Student: The target is a YpoC family protein from Pallidibacillus.

Target sequence: MNYQMKNSDPLYHPLFFIDTEEPKDFFPDENVYYKSSDMKHRLYPWNTPDESVKDLISQWHDLNSIICHNFKQRQKDMIQRKMVKALSLFMKLLFWSNGSPVTLNNLKKDLGNLSIKPINIVDRLSFIMEKPSLYPSFLQLSELFVEQHKAYYRNKVMVAKKE

Starting binder sequence: QESFVVDALRVLLKSFDKNSEERVEFLEFMMDDVEDDPEYAEVKKKFEKLISGDNGKGDFDDSKKLLVQILKIIFREVDKESQ

Folding the sequences together gives this model.
């Protein structure tokens, strides 16, 4: 693959190259969407966020319990991979809440353009992505999930009232 | 300007149910995060004093002071990387 094509790839971010996994393993729907212009007729999870948000929150609750157990058992070597997975779930929650596929290669700019997002998201998410195995990163990510979940339903109620 | 240190403290206090056992556990996890720092020996000594018989339940004010010290260590590392 051409090095320049990887840098222009919307799913390129070093964090999601871990063990034998790469961005397409964390973001399969986005991978299909970005690789084929002929896939516009597919039903993507960001087009039906009510169902997608519920599924993401359910997956996060399960993963949160596992990570909490890893901390209690002092299994620090297992935490980074699980936090990368948790970050992938949060990225989906964040972008899909806004009706958009995940983009990673210009993240700071793209985060600024989202209308449904936690306060200070750029700084908070940057810290977690830089230091994903720290306990404060896990606590912060947990709070971001709660805030985004609430923000999504708050926006849904406001939109329903205007209709 | 609001740092992630302040946000991390806010999250800790919010998710804390004032159970002293959980406070001690949180400090233990945070301490593990800084075990490679030169100040770790001092942090560990303060933690051991905190959980000693007289302070065995993790006094809230002493726990908060230790948490702030650990967060300063973590914040210092982030500042180095952002320069």
């Amino acid at each position: 693959m051409n090095y320049q094509m990887k840098n222009s790839d919307p799913l390129y971010h070093p964090l999601f190259f871990i063990d034998t996994e790469e961005p397409k393993d964390f973001f399969p729907d986005e991978n299909v969407y970005y690789k084929s212009s002929d896939m516009k007729h597919r039903l993507y999870p960001w087009n039906t966020p009510d169902e997608s948000v519920k599924d993401l929150i359910s997956q996060w609750h399960d993963l949160n319990s596992i990570i909490c157990h890893n901390f209690k058992q002092r299994q620090k070597d297992m935490i980074q991979r699980k936090m990368v997975k948790a970050l992938s779930l949060f990225m989906k929650l964040l972008f899909w809440s806004n009706g958009s596929p995940v983009t990673l290669n210009n993240l700071k700019k793209d985060l600024g353009n989202l209308s449904i997002k936690p306060i200070n998201i750029v700084d908070r998410l940057s810290f977690i992505m830089e230091k994903p195995s720290l306990y404060p990163s896990f606590l912060q990510l947990s709070e971001l999930f709660v805030e985004q979940h609430k923000a999504y339903y708050r926006n849904k109620v406001m939109v329903a009232k205007k209709e | 300007q609001e740092s992630f240190v302040v946000d991390a403290l806010r999250v800790l206090l919010k998710s804390f149910d004032k159970n002293s056992e959980e406070r001690v556990e949180f400090l233990e996890f945070m301490m593990d995060d800084v075990e490679d720092d030169p100040e770790y020996a001092e942090v560990k000594k303060k933690f051991e004093k905190l959980i000693s018989g007289d302070n065995g339940k993790g006094d809230f004010d002493d726990s908060k002071k230790l948490l702030v010290q650990i967060l300063k260590i973590i914040f210092r590392e982030v500042d180095k990387e952002s320069q």

All structures and outcomes here are computed predictions, not measurements. What does Leu12Arg do in the binder?

Tutor: It is predicted to boost binding greatly and gives the best design so far. In helix 1, Leu12 only grazes target Leu139, whereas arginine rests against it, probably thanks to its longer reach. The helix also gains contacts with target Asp123, Arg124 and Phe127, while binder Val11 and Lys14 lose theirs with target Glu143.

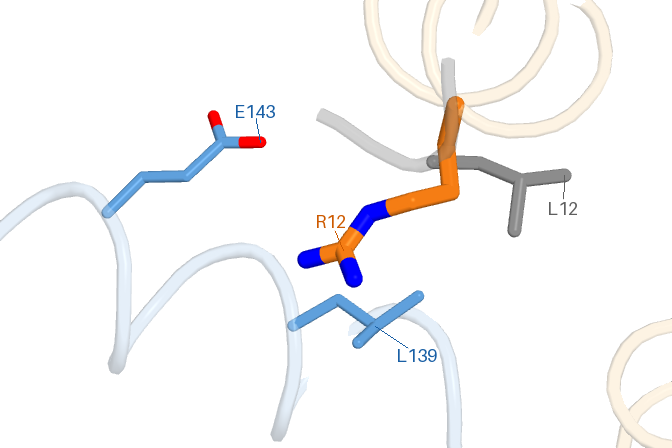
Leu12Arg beside target Leu139 and Glu143, with the old side chain gray, the new one orange and target residues blue. In every panel, a dashed line is a polar contact in that particular model; a bond that most other predictions lack is treated as absent in the text.

Student: Keeping Arg12, what about Phe29Trp/Asp32Ser?

Tutor: The modelled interface deteriorates, so both are dropped. In helix 2, tryptophan retains target Lys72 and Tyr135 but loses Phe71, and serine gives up the salt bridge to target Arg74. Either loss could be responsible.

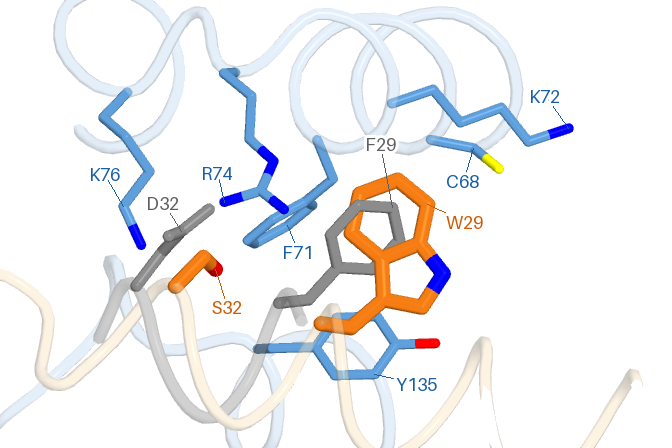
Phe29Trp/Asp32Ser with target Phe71, Lys72, Arg74 and Tyr135.

Student: How does Phe4Ile/Val78Ile fare?

Tutor: It is predicted to be tolerated, without a gain, and is not kept. Residue 4 trades target Ile119 for Asn120 and Asp123, staying against Arg124. In helix 4, Ile78 reaches target Glu130 and Lys131 as well as Phe127. Touching more residues need not improve a design.

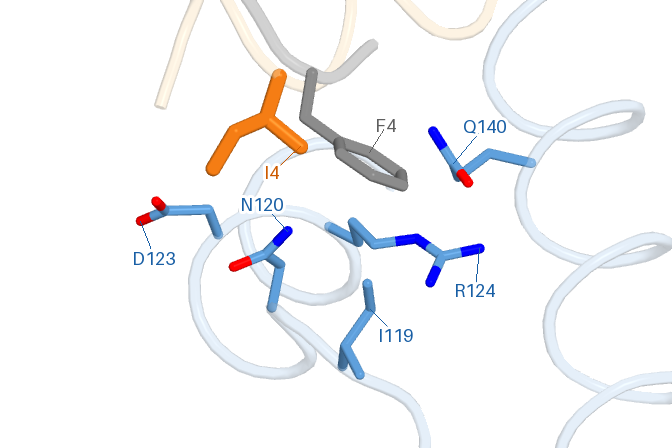
Phe4Ile among target Ile119, Asn120, Asp123 and Arg124.

Student: And Phe29Asn alone?

Tutor: It is predicted to be harmless, and the best design so far stands. Asparagine loses target Phe71 and Lys72 but still meets Tyr135, so the aromatic ring appears dispensable.

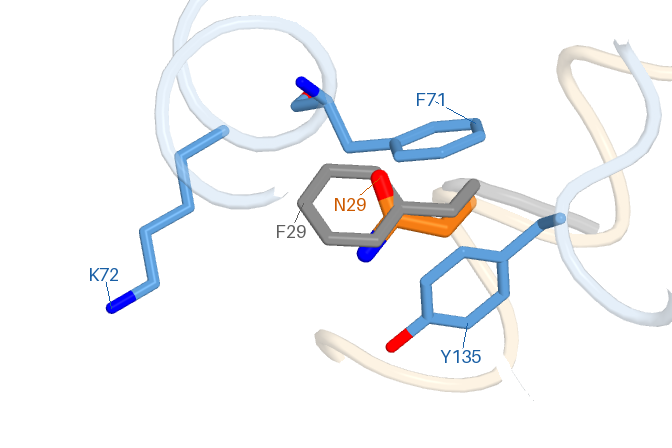
Phe29Asn with target Phe71, Lys72 and Tyr135.

Student: What happens with Phe29Arg/Met30Phe?

Tutor: This variant is predicted to be very damaging, and the binder cannot be placed reliably. Met30 normally lies against target Tyr135 and Pro136, where a rigid ring may not fit, while Arg29 could repel target Lys72. The two effects cannot be separated.

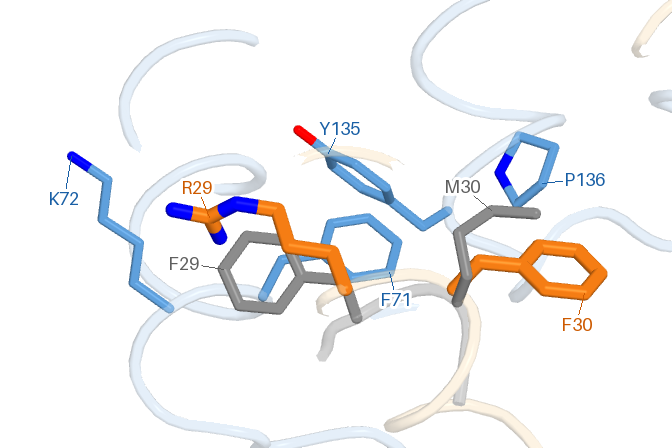
Phe29Arg/Met30Phe with target Phe71, Lys72, Tyr135 and Pro136.

Student: And Met30Glu/Glu81Met?

Tutor: The pair is predicted to diminish binding sharply, leaving no trustworthy arrangement of the complex. Glu30 would bring a charge against target Tyr135 and Pro136, and Met81 cannot keep helix 4's salt bridge to target Lys131. Both are plausible costs.

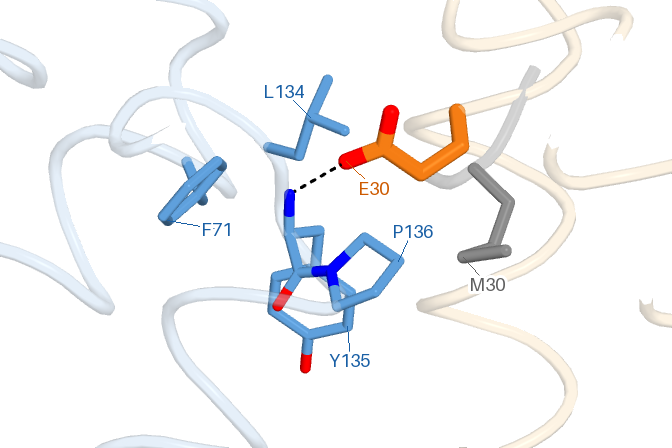
Met30Glu near target Phe71, Leu134, Tyr135 and Pro136.

Student: What does Ser82Pro do?

Tutor: The modelled interface holds level, so serine stays. Its faint touch on target Glu130 disappears, as does binder Glu81's salt bridge to target Lys131, suggesting that this bridge is not essential. Proline may disturb little so near the chain's end.

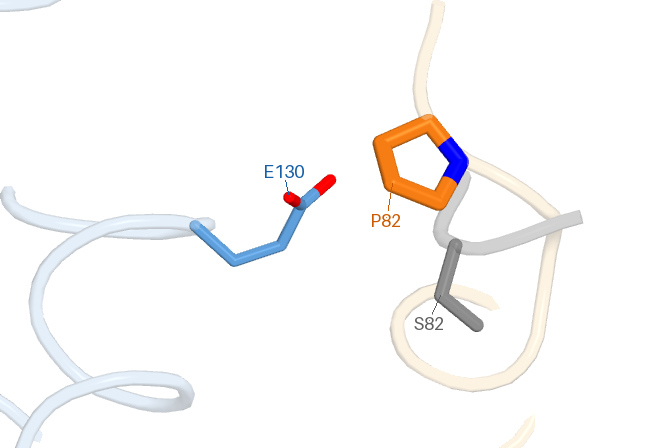
Ser82Pro near target Glu130, with the old binder overlaid on the new pose.

Student: How about Phe26Arg/Glu81His?

Tutor: That is predicted to be very harmful, and the binder's placement becomes uncertain. Phe26 in helix 2 had covered target Tyr135 and Leu139, while Glu81 paired with target Lys131. As that pairing seems expendable, I suspect the charge at 26, though it is not isolated.

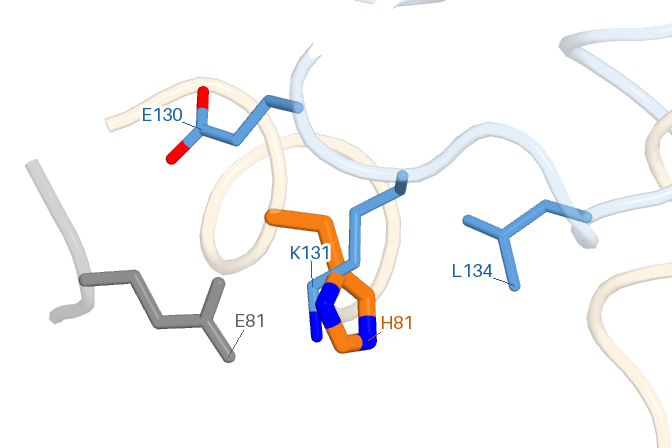
Glu81His by target Glu130, Lys131 and Leu134, with the variant overlaid on the earlier pose.

Student: And Asp33Asn/Phe75Ile?

Tutor: The modelled interface deteriorates severely, with no dependable docking. Asp33 had formed a salt bridge with target Lys76, touched Leu134 and hydrogen-bonded to the backbone of Tyr135. Binder Phe75 had leaned on target Phe127. Losing the charge, the ring or both could explain it.

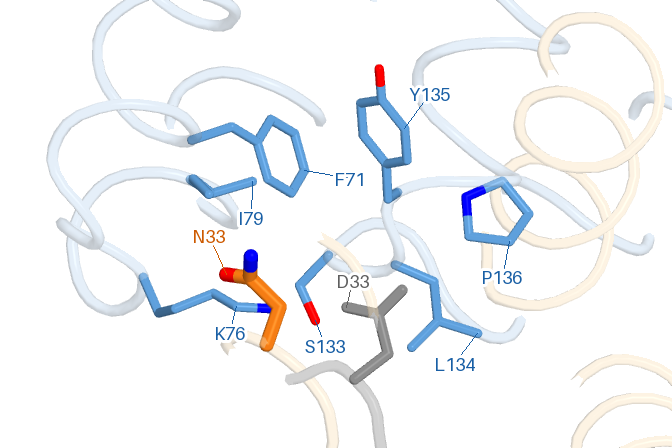
Asp33Asn by target Lys76, Leu134 and Tyr135, with the variant overlaid on the earlier pose.

Student: What about Phe26Val by itself?

Tutor: It is predicted to diminish binding greatly. Valine still meets target Tyr135 but falls short of Leu139, and binder Gln1 loses target Asp123. Being hydrophobic is apparently not enough at 26; size seems to matter too.

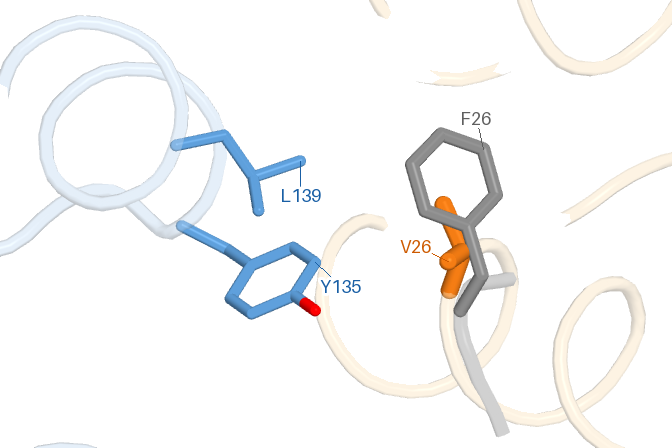
Phe26Val with target Tyr135 and Leu139.

Student: And Ser82Arg?

Tutor: This mutation is predicted to be tolerated but no better, so it is left behind. Arginine turns a glancing contact with target Glu130 into a salt bridge, perhaps too exposed to water to add much.

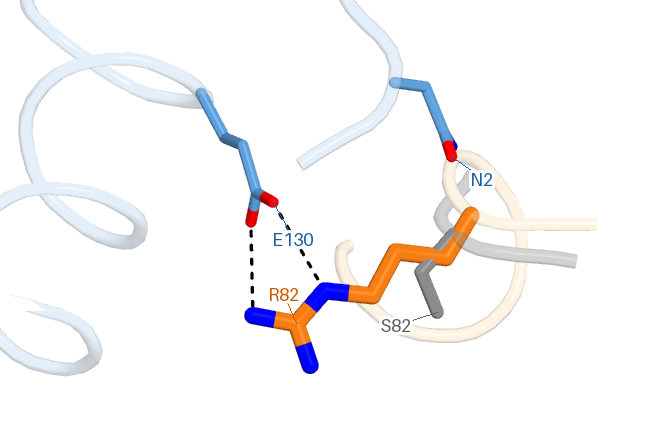
Ser82Arg with target Asn2 and Glu130.

Student: What comes of Phe4Val/Phe29His?

Tutor: The modelled interface is about as good as before, and neither is adopted. Val4 keeps target Arg124 and exchanges Ile119 for Asn120. His29 keeps target Phe71 and Tyr135 but loses Lys72. Both positions again seem to accept smaller residues.

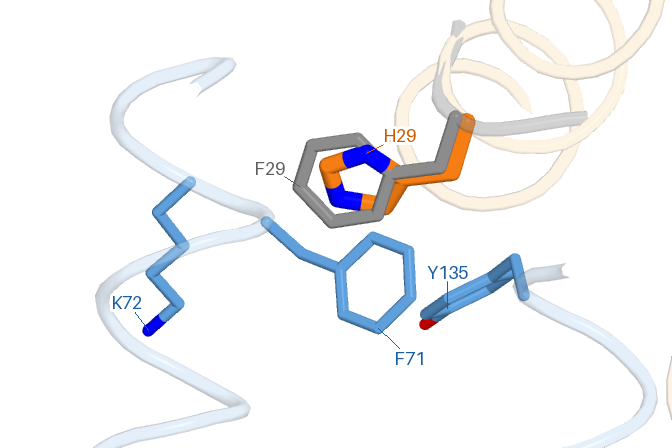
Phe29His with target Phe71, Lys72 and Tyr135.

Student: And Glu25Val/Ile74Lys?

Tutor: They are predicted to be highly damaging together, and no convincing complex emerges. Glu25 only brushed target Lys72, whereas Ile74 sat against target Phe127. Burying a charge beside that ring is the likelier problem, though unproven.

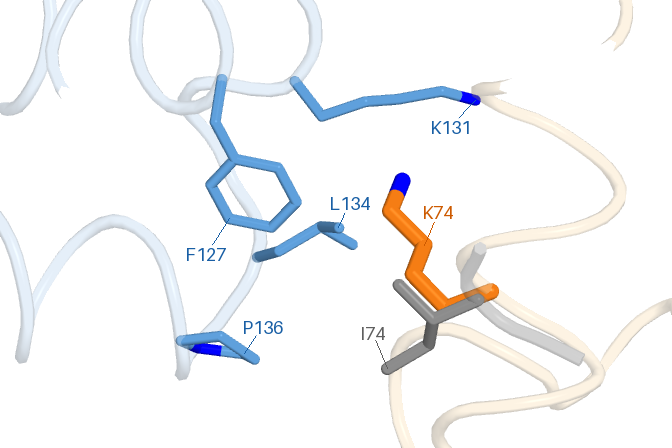
Ile74Lys by target Phe127, Lys131, Leu134 and Pro136, with the variant overlaid on the earlier pose.

Student: How does Arg12Phe/Glu28Met do?

Tutor: It is predicted to be harmful. Phe12 touches target Pro136 and Gln140 as well as Leu139, but Met28 forfeits a salt bridge to target Arg74, and contacts shift along helix 1. Either lost charge might outweigh the added packing.

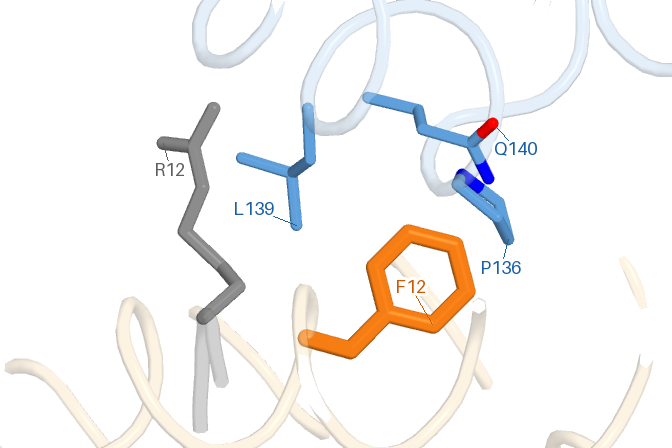
Arg12Phe by target Pro136, Leu139 and Gln140, with the old binder overlaid on the new pose.

Student: What about Val5Ile/Leu9His?

Tutor: The modelled interface deteriorates badly. In helix 1, residue 5 still meets target Phe127 and residue 9 target Pro136, so the contacts don't explain it. Polar histidine may be poorly suited to that nonpolar spot.

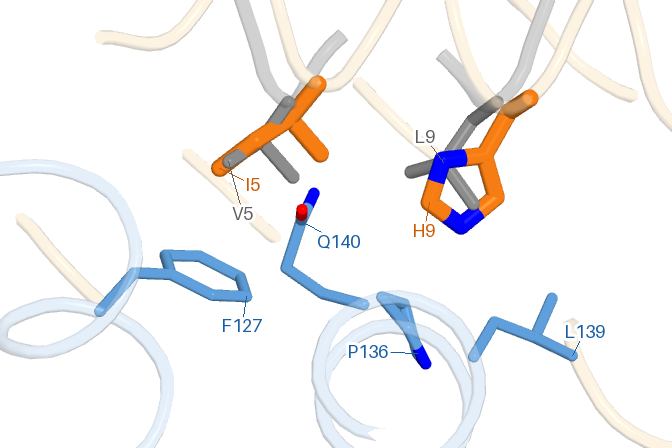
Val5Ile/Leu9His with target Phe127, Pro136, Leu139 and Gln140.

Student: And Phe26Met?

Tutor: It is predicted to diminish binding, though less than valine does, so Phe26 stays. Methionine preserves contact with both target Tyr135 and Leu139, suggesting that a broad, rigid ring offers something beyond reach.

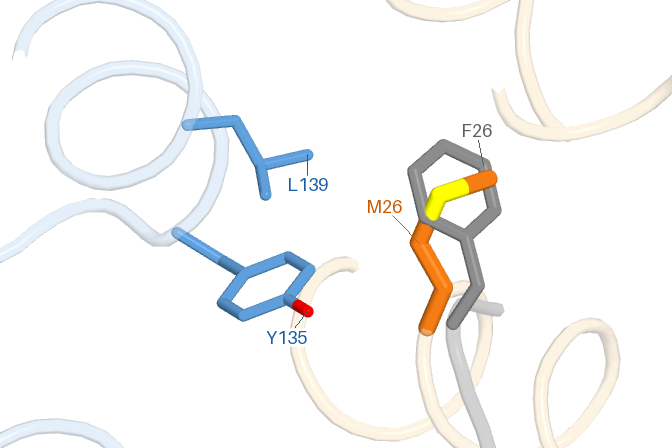
Phe26Met with target Tyr135 and Leu139.

Student: What does Val5Ile/Ser82Lys give?

Tutor: This variant is predicted to be advantageous and becomes the best design so far. Ile5 stays on target Phe127, Lys82 only skims target Glu130 as serine did, and binder Glu81 now rests against Glu130. These small changes offer little explanation, and neither mutation earns sole credit. The result does point to His9 as the earlier difficulty.

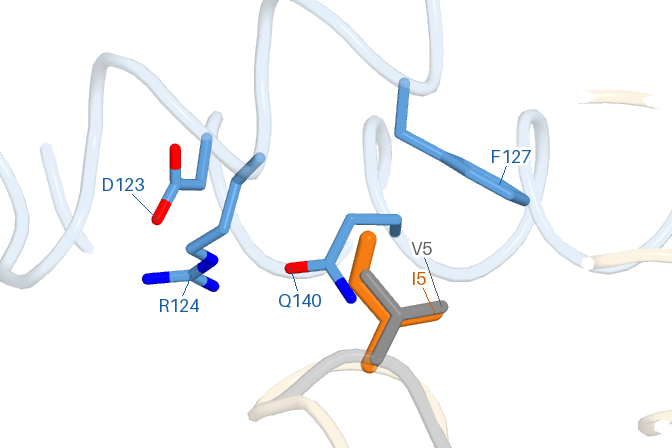
Val5Ile among target Asp123, Arg124, Phe127 and Gln140.

Student: On that background, what about Leu9Met/Val78Ile?

Tutor: The modelled interface improves, and both are kept. Met9 extends from target Pro136 to Leu139, Ile78 adds target Glu130 and Lys131 to Phe127, and binder Ile74 gains target Leu134, while binder Glu81 loses some packing. Val78Ile brought no gain alongside Phe4Ile, which hints at Met9, but the backgrounds differ.

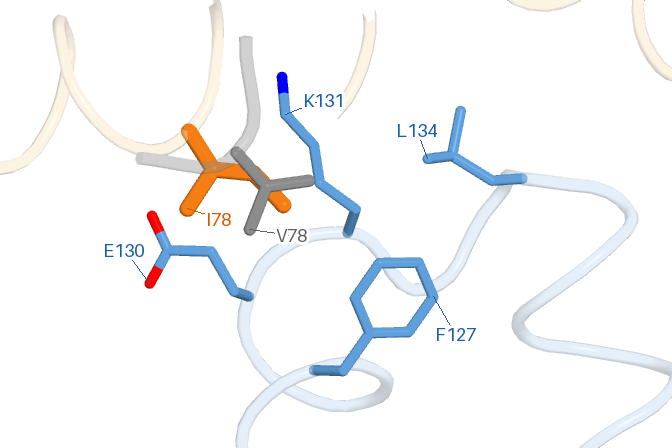
Val78Ile with target Phe127, Glu130, Lys131 and Leu134.

Student: Which design is best overall?

Tutor: The one carrying Val5Ile/Leu9Met/Leu12Arg/Val78Ile/Ser82Lys. It is predicted to bind far better than the start, with a confidently modelled interface.

Final sequence: QESFIVDAMRVRLKSFDKNSEERVEFLEFMMDDVEDDPEYAEVKKKFEKLISGDNGKGDFDDSKKLLVQILKIIFREIDKEKQ

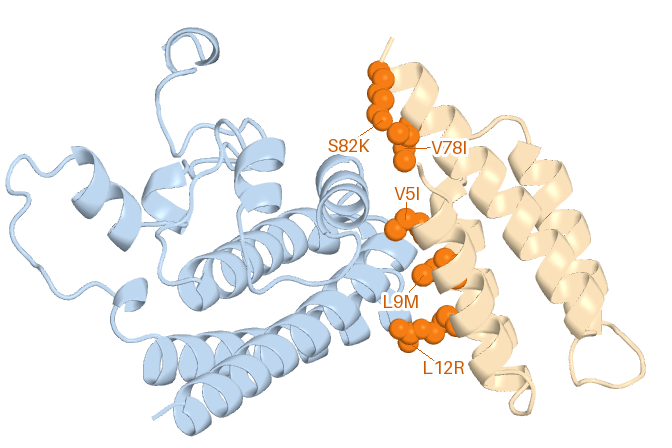
The whole final complex, with the target pale blue, the binder pale orange and side chains that differ from the start as orange spheres.

Student: What does this target want from a binder?

Tutor: The predictions favor nonpolar cover for target Phe127, Tyr135, Pro136 and Leu139. Binder Ile5, Ile74, Phe75 and Ile78 gather around the first, and Met9, Phe26 and Met30 cover the rest. Single mutations give the clearest evidence, favoring phenylalanine at 26 and arginine over leucine at 12. In the final model, Arg12 both lies along target Leu139 and pairs with Glu143.

They also favor keeping acidic binder residues 28, 32 and 33 opposite target Arg74 and Lys76, although that evidence comes from paired mutations. Binder positions 4 and 29 accept some smaller side chains, and 82 is permissive. Avoid shrinking residue 26, and be wary of polar or charged residues at 9, 26, 30 and 74, or a bulky ring at 30.